# Edits to a minibinder against a Helicobacter Gcp-like domain-containing protein

The target was a Gcp-like domain-containing protein from Helicobacter.

Target sequence: MRACNLLVVCISSPLYYALYDDDRLLESFSIDDKPSRALPLMYQRLLESSVCVQAIYYASGPGNLSALKLVHIFLQSWAIAGSIPLYATDSFSLCLDSHIPAFGKKYFTLQNCDQIPYEKAPNAYASNLASAKAHITHTLCESPSPRSAFHAPSILPKGRFCLPCEPLYILPPV

Starting binder sequence: KRLRLLLDAEDDEEIDARVDEAFSDLGPKSRELLREAFRLFFLIAQRGDPELFQQIFRKAIRIFEKV

Predicted structure:
């Protein structure tokens, strides 16, 4: 049995996950399918690899609404059933892109993304969901620069995972 | 009420049917998402204790009620 911390990024498709020895990256993976199929497949692959998940770290949002609901239900259920600690941060803290998939061809972005590098992501300093939402302003855009493949951080930034384990929904501009 | 209807489901088709019955007042997209959610939920809950199942079920409902 191989004890690992698990990072899950399921804010859209693909689902990305990564295994850590404490905070050091061991392996990273992607499952290019909708969340309802990708989440069970990740779970099944971890069981087949004899991985013992010590703690789960995940992106709580923003992201595709359906994906957020499904990842939260799955990870909450798994954490409760397995007595596994669950930790959340925002998607901008984990994704190195300034654009987060929303719906269709549209993306969430930070209102001043040239002023907010990854180390200054609002959630890195937030202590609750309302505070995180106040720091994340959103603009829907249709065609940002092409996204690179997800690159799991070499060191898991555990200190950034301080949000409640609840879906981070951002309403569109009125 | 809705919990009791779902507790006895034995496979994905039965889960889908019971979601359709229990949440017939929701639109088709919302019901589809609920079917997917409950299939994921039962994947985990089949391994568990009935008390944990009820706890997890309450959390799942709260997630769907928040937007």
């Amino acid at each position: 049995m191989r004890a690992c911390n698990l990072l899950v990024v399921c804010i859209s498709s693909p689902l990305y996950y990564a295994l850590y020895d404490d905070d050091r990256l061991l392996e990273s993976f992607s499952i290019d399918d909708k969340p309802s199929r990708a989440l069970p497949l990740m779970y099944q692959r971890l069981l087949e690899s004899s991985v013992c998940v010590q703690a789960i770290y995940y992106a709580s949002g923003p992201g595709n609404l359906s994906a957020l609901k499904l990842v939260h239900i799955f990870l909450q259920s798994w954490a409760i059933a397995g007595s596994i600690p669950l930790y959340a941060t925002d998607s901008f803290s984990l994704c190195l892109d300034s654009h987060i998939p929303a719906f269709g061809k549209k993306y969430f972005t930070l209102q001043n993304c040239d002023q907010i590098p990854y180390e200054k992501a609002p959630n890195a300093y937030a202590s609750n969901l309302a505070s995180a939402k106040a720091h994340i302003t959103h603009t829907l855009c249709e065609s940002p620069s092409p996204r690179s493949a997800f690159h799991a951080p070499s060191i898991l930034p555990k200190g950034r995972f301080c949000l409640p384990c609840e879906p981070l929904y951002i309403l569109p501009p009125v | 009420k809705r919990l009791r209807l779902l507790l006895d489901a034995e496979d994905d088709e039965e889960i889908d049917a019971r979601v359709d019955e229990a949440f017939s007042d929701l639109g088709p997209k919302s019901r589809e998402l609920l079917r997917e959610a409950f299939r994921l939920f039962f994947l985990i809950a089949q391994r568990g204790d009935p008390e944990l199942f009820q706890q997890i079920f309450r959390k799942a409902i709260r997630i769907f009620e928040k937007v």

All structures and effects on binding were predicted computationally, and none was measured.

## Trial 1: p.Phe41Val

Phe41, in binder helix 3, was replaced with valine. Its contacts were unknown because the starting design could not be placed reliably on the target. Against that design, the predicted binding advantage went to the variant by a wide margin, and it became the running best. Val41 only grazed target Ile73 and Ser77, suggesting that the benefit came from removing an obstructive ring.

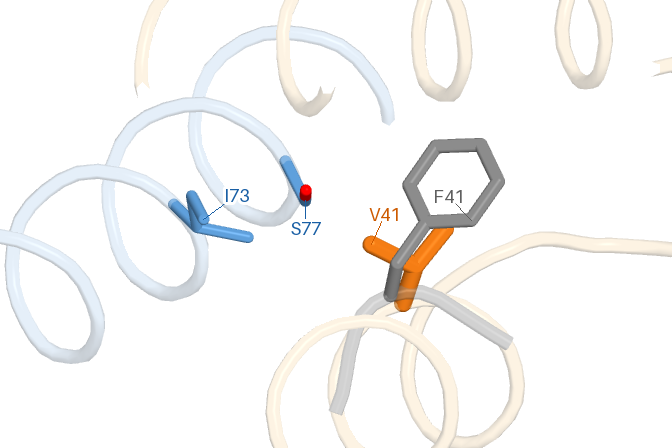
Close-up of p.Phe41Val, with the old side chain gray, the new one orange, and target Ile73 and Ser77 blue. Throughout, dashed lines are the polar contacts of just the one model drawn; only those that persist from model to model count as bonds in the text.

## Trial 2: p.Ile63Val

Ile63, in binder helix 4, rested against target His72, Ile73 and Gln76. The valine variant was predicted to bind more loosely than the running best. Val63 kept His72 but traded the other two for target Lys69 and Pro167, and binder Lys66 lost its salt bridge to target Glu166. The shorter side chain probably filled the site less well.

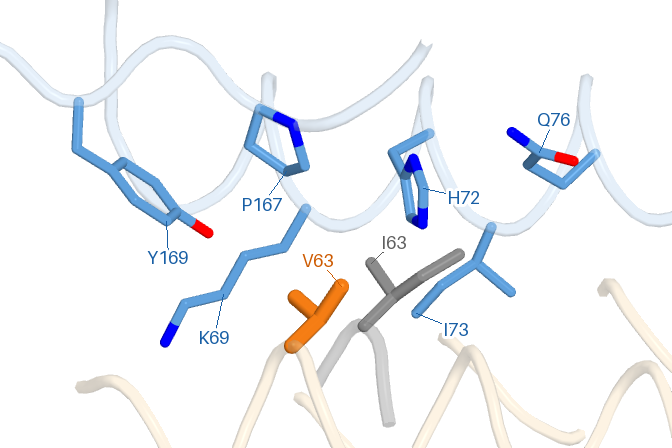
The p.Ile63Val edit with target Lys69, His72, Ile73, Gln76 and Pro167.

## Trial 3: p.Ile44Leu

Ile44, in binder helix 3, lay among target Tyr43, Phe74, Ser77 and Trp78. Leucine gave a worse predicted binder. It reached the same residues, but binder Leu40 and Leu43 lost contact with target Leu39 and Tyr43, respectively. Different branching against this aromatic patch may have shifted the neighboring helical turn.

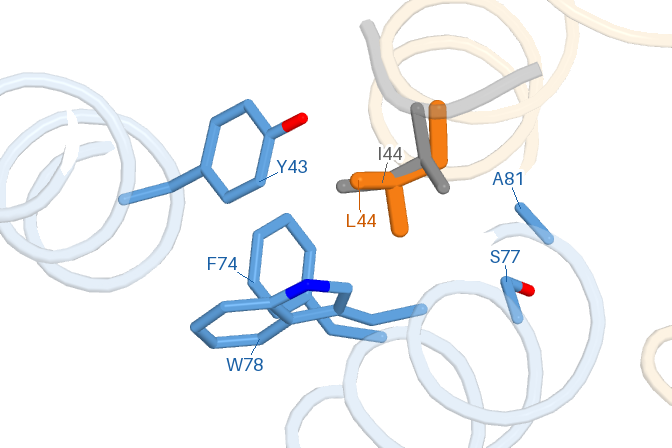
The p.Ile44Leu edit with target Tyr43, Phe74, Ser77 and Trp78.

## Trial 4: p.Val41Leu

Binder Val41 lightly touched target Ile73 and Ser77. With leucine in its place, the target was predicted to be engaged far worse than by the running best. Leu41 pressed against Ile73, while binder Lys59 and Ile63 parted from target Gln76, and binder Leu40 from target Leu39. The added bulk probably disturbed the seating of both contacting helices.

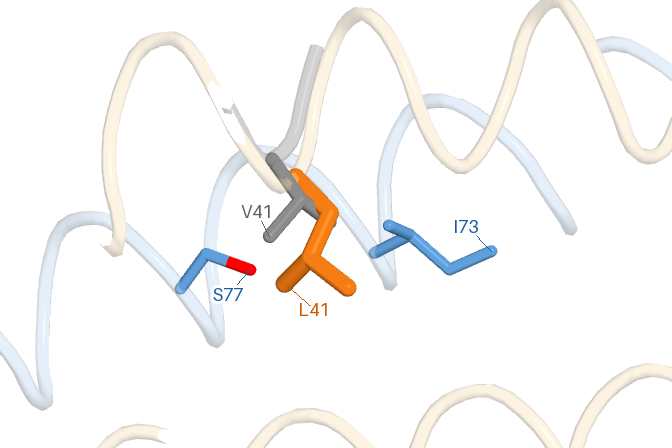
The p.Val41Leu edit with target Ile73 and Ser77.

## Trial 5: p.Phe64Tyr

Phe64, in binder helix 4, made a backbone hydrogen bond to target Lys69. Tyrosine added a ring hydroxyl, and the predicted advantage went to the running best. Tyr64 kept the bond and also leaned on Lys69, so the contacts did not explain the decline.

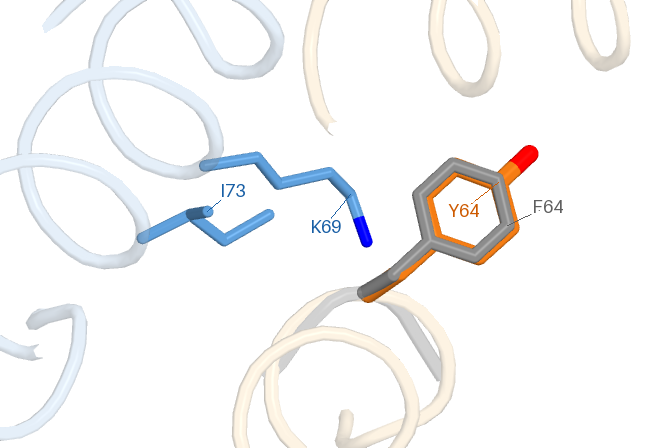
The p.Phe64Tyr edit with target Lys69 and Ile73.

## Trial 6: p.Glu36Gln

Glu36, in binder helix 3, formed a salt bridge with target Lys34 and a hydrogen bond to target Ser36. The glutamine variant was expected to bind far more loosely than the running best. Gln36 still touched Ser36 but made neither bond, and the distant bridge from binder Lys66 to target Glu166 also disappeared. Since the two side chains are similar in size, the missing negative charge was the likely cause.

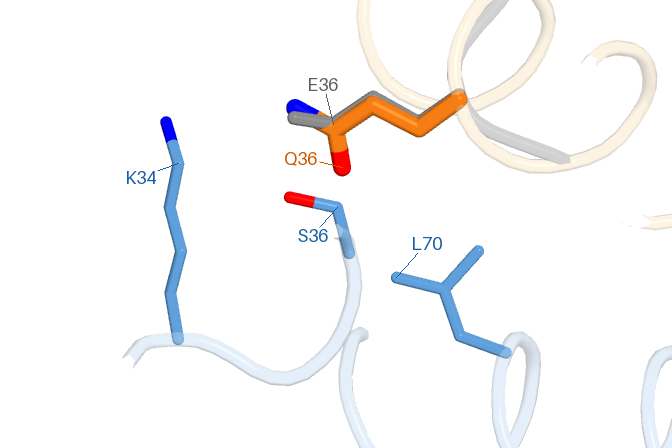
The p.Glu36Gln edit with target Lys34, Ser36 and Leu70.

## Trial 7: p.Ile63Thr

Binder Ile63, which contacted target His72, Ile73 and Gln76, was changed to threonine. The result was a much worse predicted binder. Thr63 retained His72 and Ile73, but neither it nor binder Lys59 reached Gln76. Threonine probably combined the drawback of a shorter side chain with the cost of partly burying a hydroxyl.

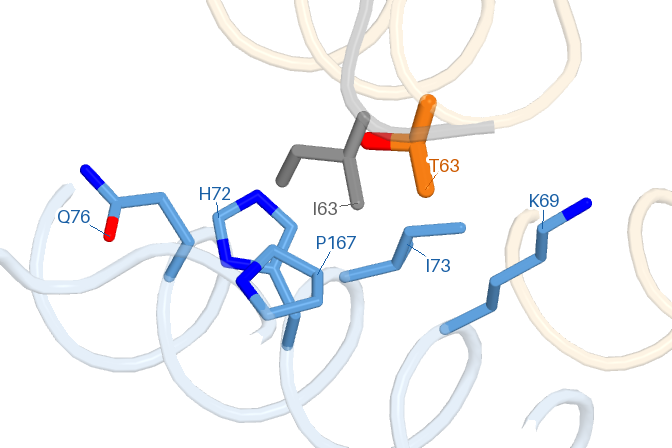
The p.Ile63Thr edit with target His72, Ile73 and Gln76.

## Trial 8: p.Ala37Gly

Ala37, in binder helix 3, sat against target Ile73. With glycine there, modelled engagement was worse than for the running best. Gly37 merely brushed target Leu70 and Ile73, and binder Leu40 lost target Leu39. Removing the methyl group likely cost both packing and helix stability, as glycine makes a backbone more flexible.

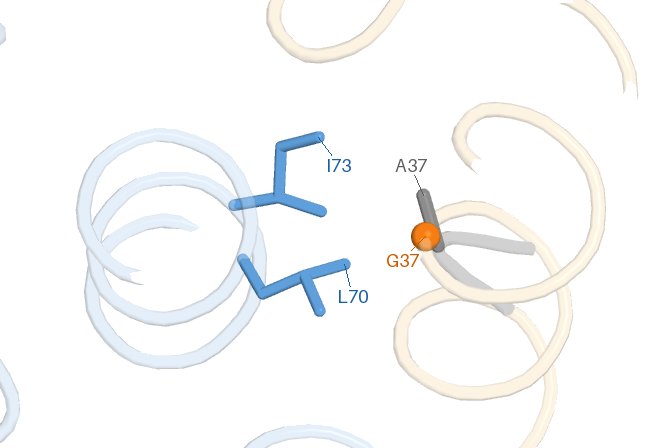
The p.Ala37Gly edit with target Leu70 and Ile73.

## Trial 9: p.Ile56Lys

Ile56, in binder helix 4, touched target Ser77, Ile80 and Ala81 and was exchanged for lysine. The predicted advantage lay heavily with the running best. The variant had no dependable binding arrangement from which to read contacts. A long, charged side chain was presumably hard to accommodate against this largely nonpolar stretch of target helix.

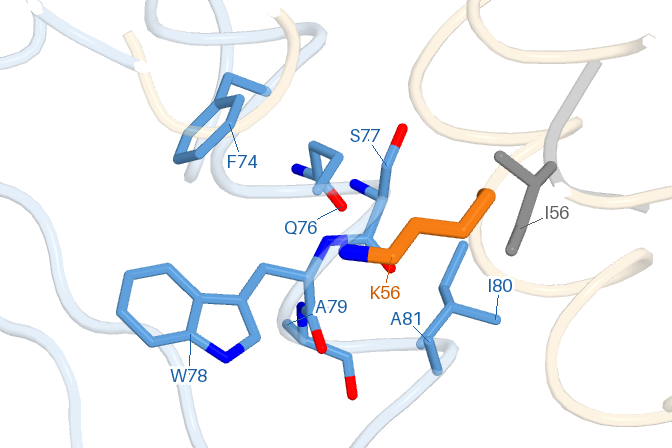
The p.Ile56Lys variant laid onto the earlier design's pose, with target residues including Ser77, Ile80 and Ala81.

## Trial 10: p.Leu40Glu

Leu40, in binder helix 3, nestled among target Leu39, Pro40, Leu70 and Phe74. The glutamate variant was predicted to bind much more loosely than the running best. Its placement became uncertain, probably because this hydrophobic pocket could not compensate a carboxylate for the loss of surrounding water.

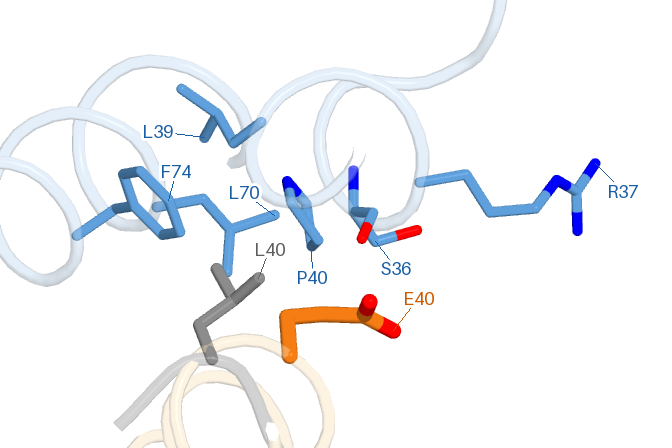
The p.Leu40Glu edit with target Leu39, Pro40, Leu70 and Phe74.

## Trial 11: p.Leu33Met

Leu33, in binder helix 3, contacted target Ser66 and Leu70. Methionine made a worse binder in the prediction. Met33 kept Ser66 but exchanged Leu70 for target Lys69, suggesting that the flexible, unbranched chain gave up a useful contact between two leucines.

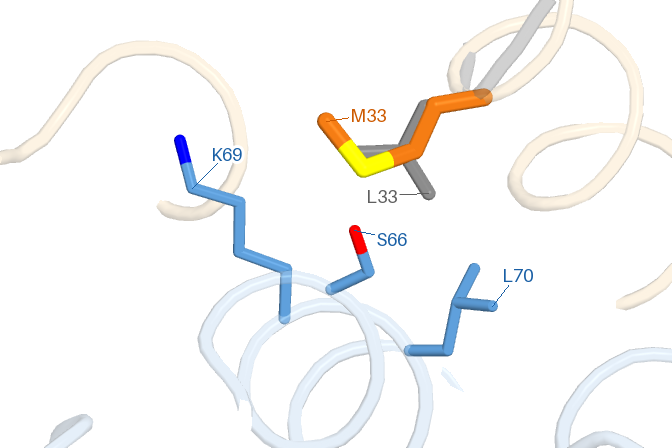
The p.Leu33Met edit with target Ser66, Lys69 and Leu70.

## Trial 12: p.Val41Ile

Binder Val41, in marginal contact with target Ile73 and Ser77, was lengthened by one carbon. With isoleucine in place, predicted engagement was worse than for the running best. Ile41 settled against Ile73 and some contacts appeared elsewhere, but binder Lys59 lost target Gln76. Extra bulk again seemed unfavorable, although valine-like branching may have made isoleucine less disruptive than leucine.

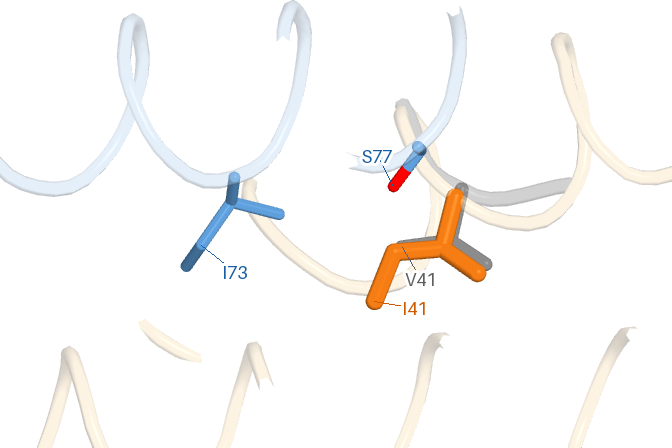
The p.Val41Ile edit with target Ile73 and Ser77.

## Trial 13: p.Ile56Ala

Binder Ile56, lying against target Ser77, Ile80 and Ala81, was shortened to alanine. The predicted advantage went strongly to the variant, which became the running best and carried both p.Phe41Val and p.Ile56Ala forward. Ala56 kept Ser77 and Ile80, while binder Leu52 took over the contact with Ala81. A small side chain may have let helix 4 fit more snugly against the target helix, consistent with the poor result for lysine.

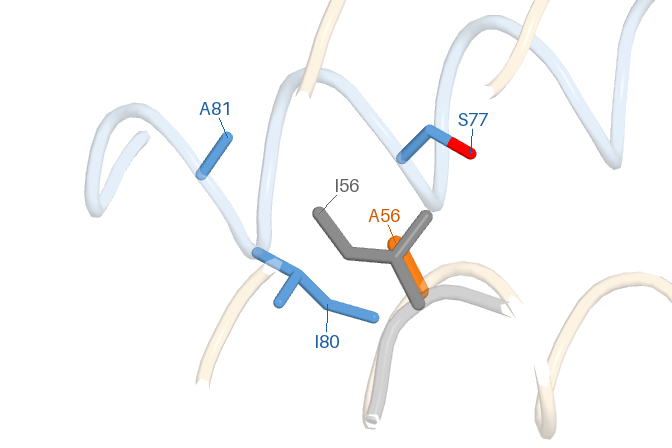
The p.Ile56Ala edit with target Ser77, Ile80 and Ala81.

## Trial 14: p.Ile63Val

In the new running best, Ile63 touched target His72, Ile73 and Gln76 and made a backbone hydrogen bond to target Lys69. The valine variant was predicted to bind far more loosely. Val63 contacted only Lys69 and His72, without that bond. Binder Arg47 gained target Tyr43 and Leu47, but binder Lys59, Phe64 and Lys66 lost their links to target Gln76, Lys69 and Glu166, respectively. Isoleucine's reach appeared to hold this end of the binder in position in both backgrounds.

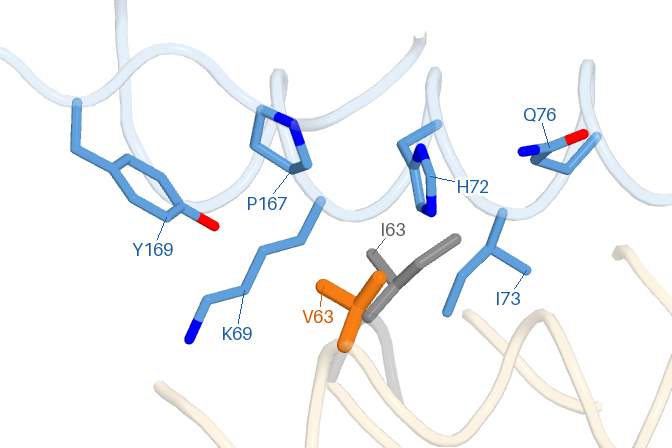
The p.Ile63Val edit with target Lys69, His72, Ile73 and Gln76.

## Trial 15: p.Gln46Arg

Gln46, in a binder loop, had no lasting contact with the target. With arginine in place, computed engagement was far worse than for the running best. Arg46 likewise found no steady partner. Farther away, binder Ile63 lost target Gln76, and binder Phe64 exchanged its hydrogen bond for packing against target Lys69 and Ile73. The contacts did not reveal how the loop edit produced these shifts.

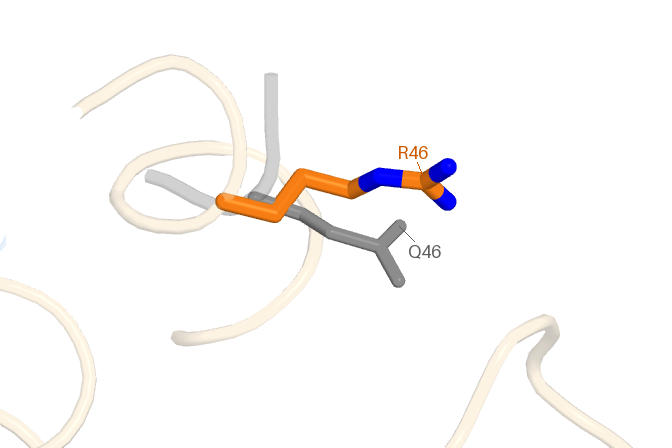
The p.Gln46Arg edit, with no target residue near enough to be drawn.

## Trial 16: p.Gln55Phe

Gln55, in binder helix 4, rested on target Ile80 and was replaced with phenylalanine. The running best held a large predicted advantage. The variant could not be positioned reliably, leaving no contacts to explain the result, although the rigid ring may have crowded Ile80.

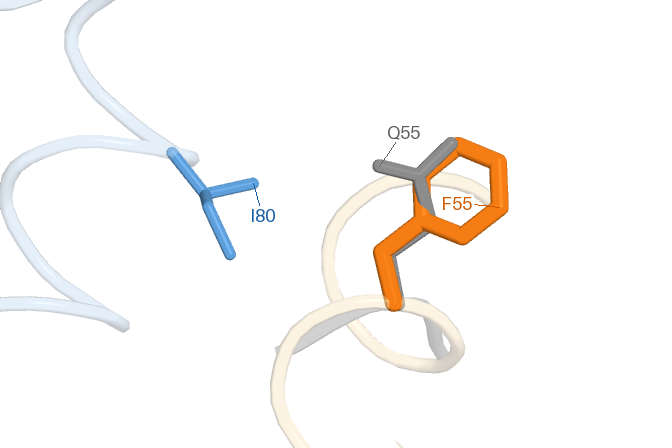
The p.Gln55Phe edit with target Ile80.

## Final design: p.Phe41Val + p.Ile56Ala

The best design overall carried p.Phe41Val + p.Ile56Ala. It had a confidently modelled interface and was predicted to bind far better than the starting design.

Final binder sequence: KRLRLLLDAEDDEEIDARVDEAFSDLGPKSRELLREAFRLVFLIAQRGDPELFQQAFRKAIRIFEKV

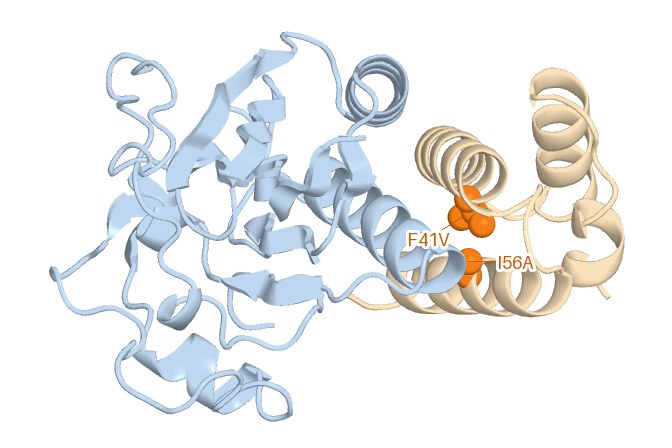
The whole final complex, with the target pale blue, the binder pale orange and the side chains that differ from the start as orange spheres.

## What the predictions favored

The predictions favored a largely hydrophobic face on binder helices 3 and 4, carried by branched aliphatic side chains. Leu33 covered target Leu70, Leu40 filled the nonpolar pocket, Ile44 met the aromatic patch, and Ile63 spanned target His72, Ile73 and Gln76. Salt bridges flanked this face, from binder Glu36 to target Lys34 and from binder Lys66 to target Glu166, although only the first was tested directly.

Facing the target helix from Ile73 to Ala81, small binder residues were preferred: alanine at 37 and 56, and valine at 41. Both predicted gains came from reducing side-chain size there.

The predictions argued against added bulk at binder positions 41 and 55, glutamate at 40, lysine at 56, glycine at 37, arginine at 46, tyrosine at 64 and loss of the negative charge at 36. Even conservative replacements at 33, 44 and 63 fared worse, suggesting that this target required the appropriate shape as well as hydrophobicity.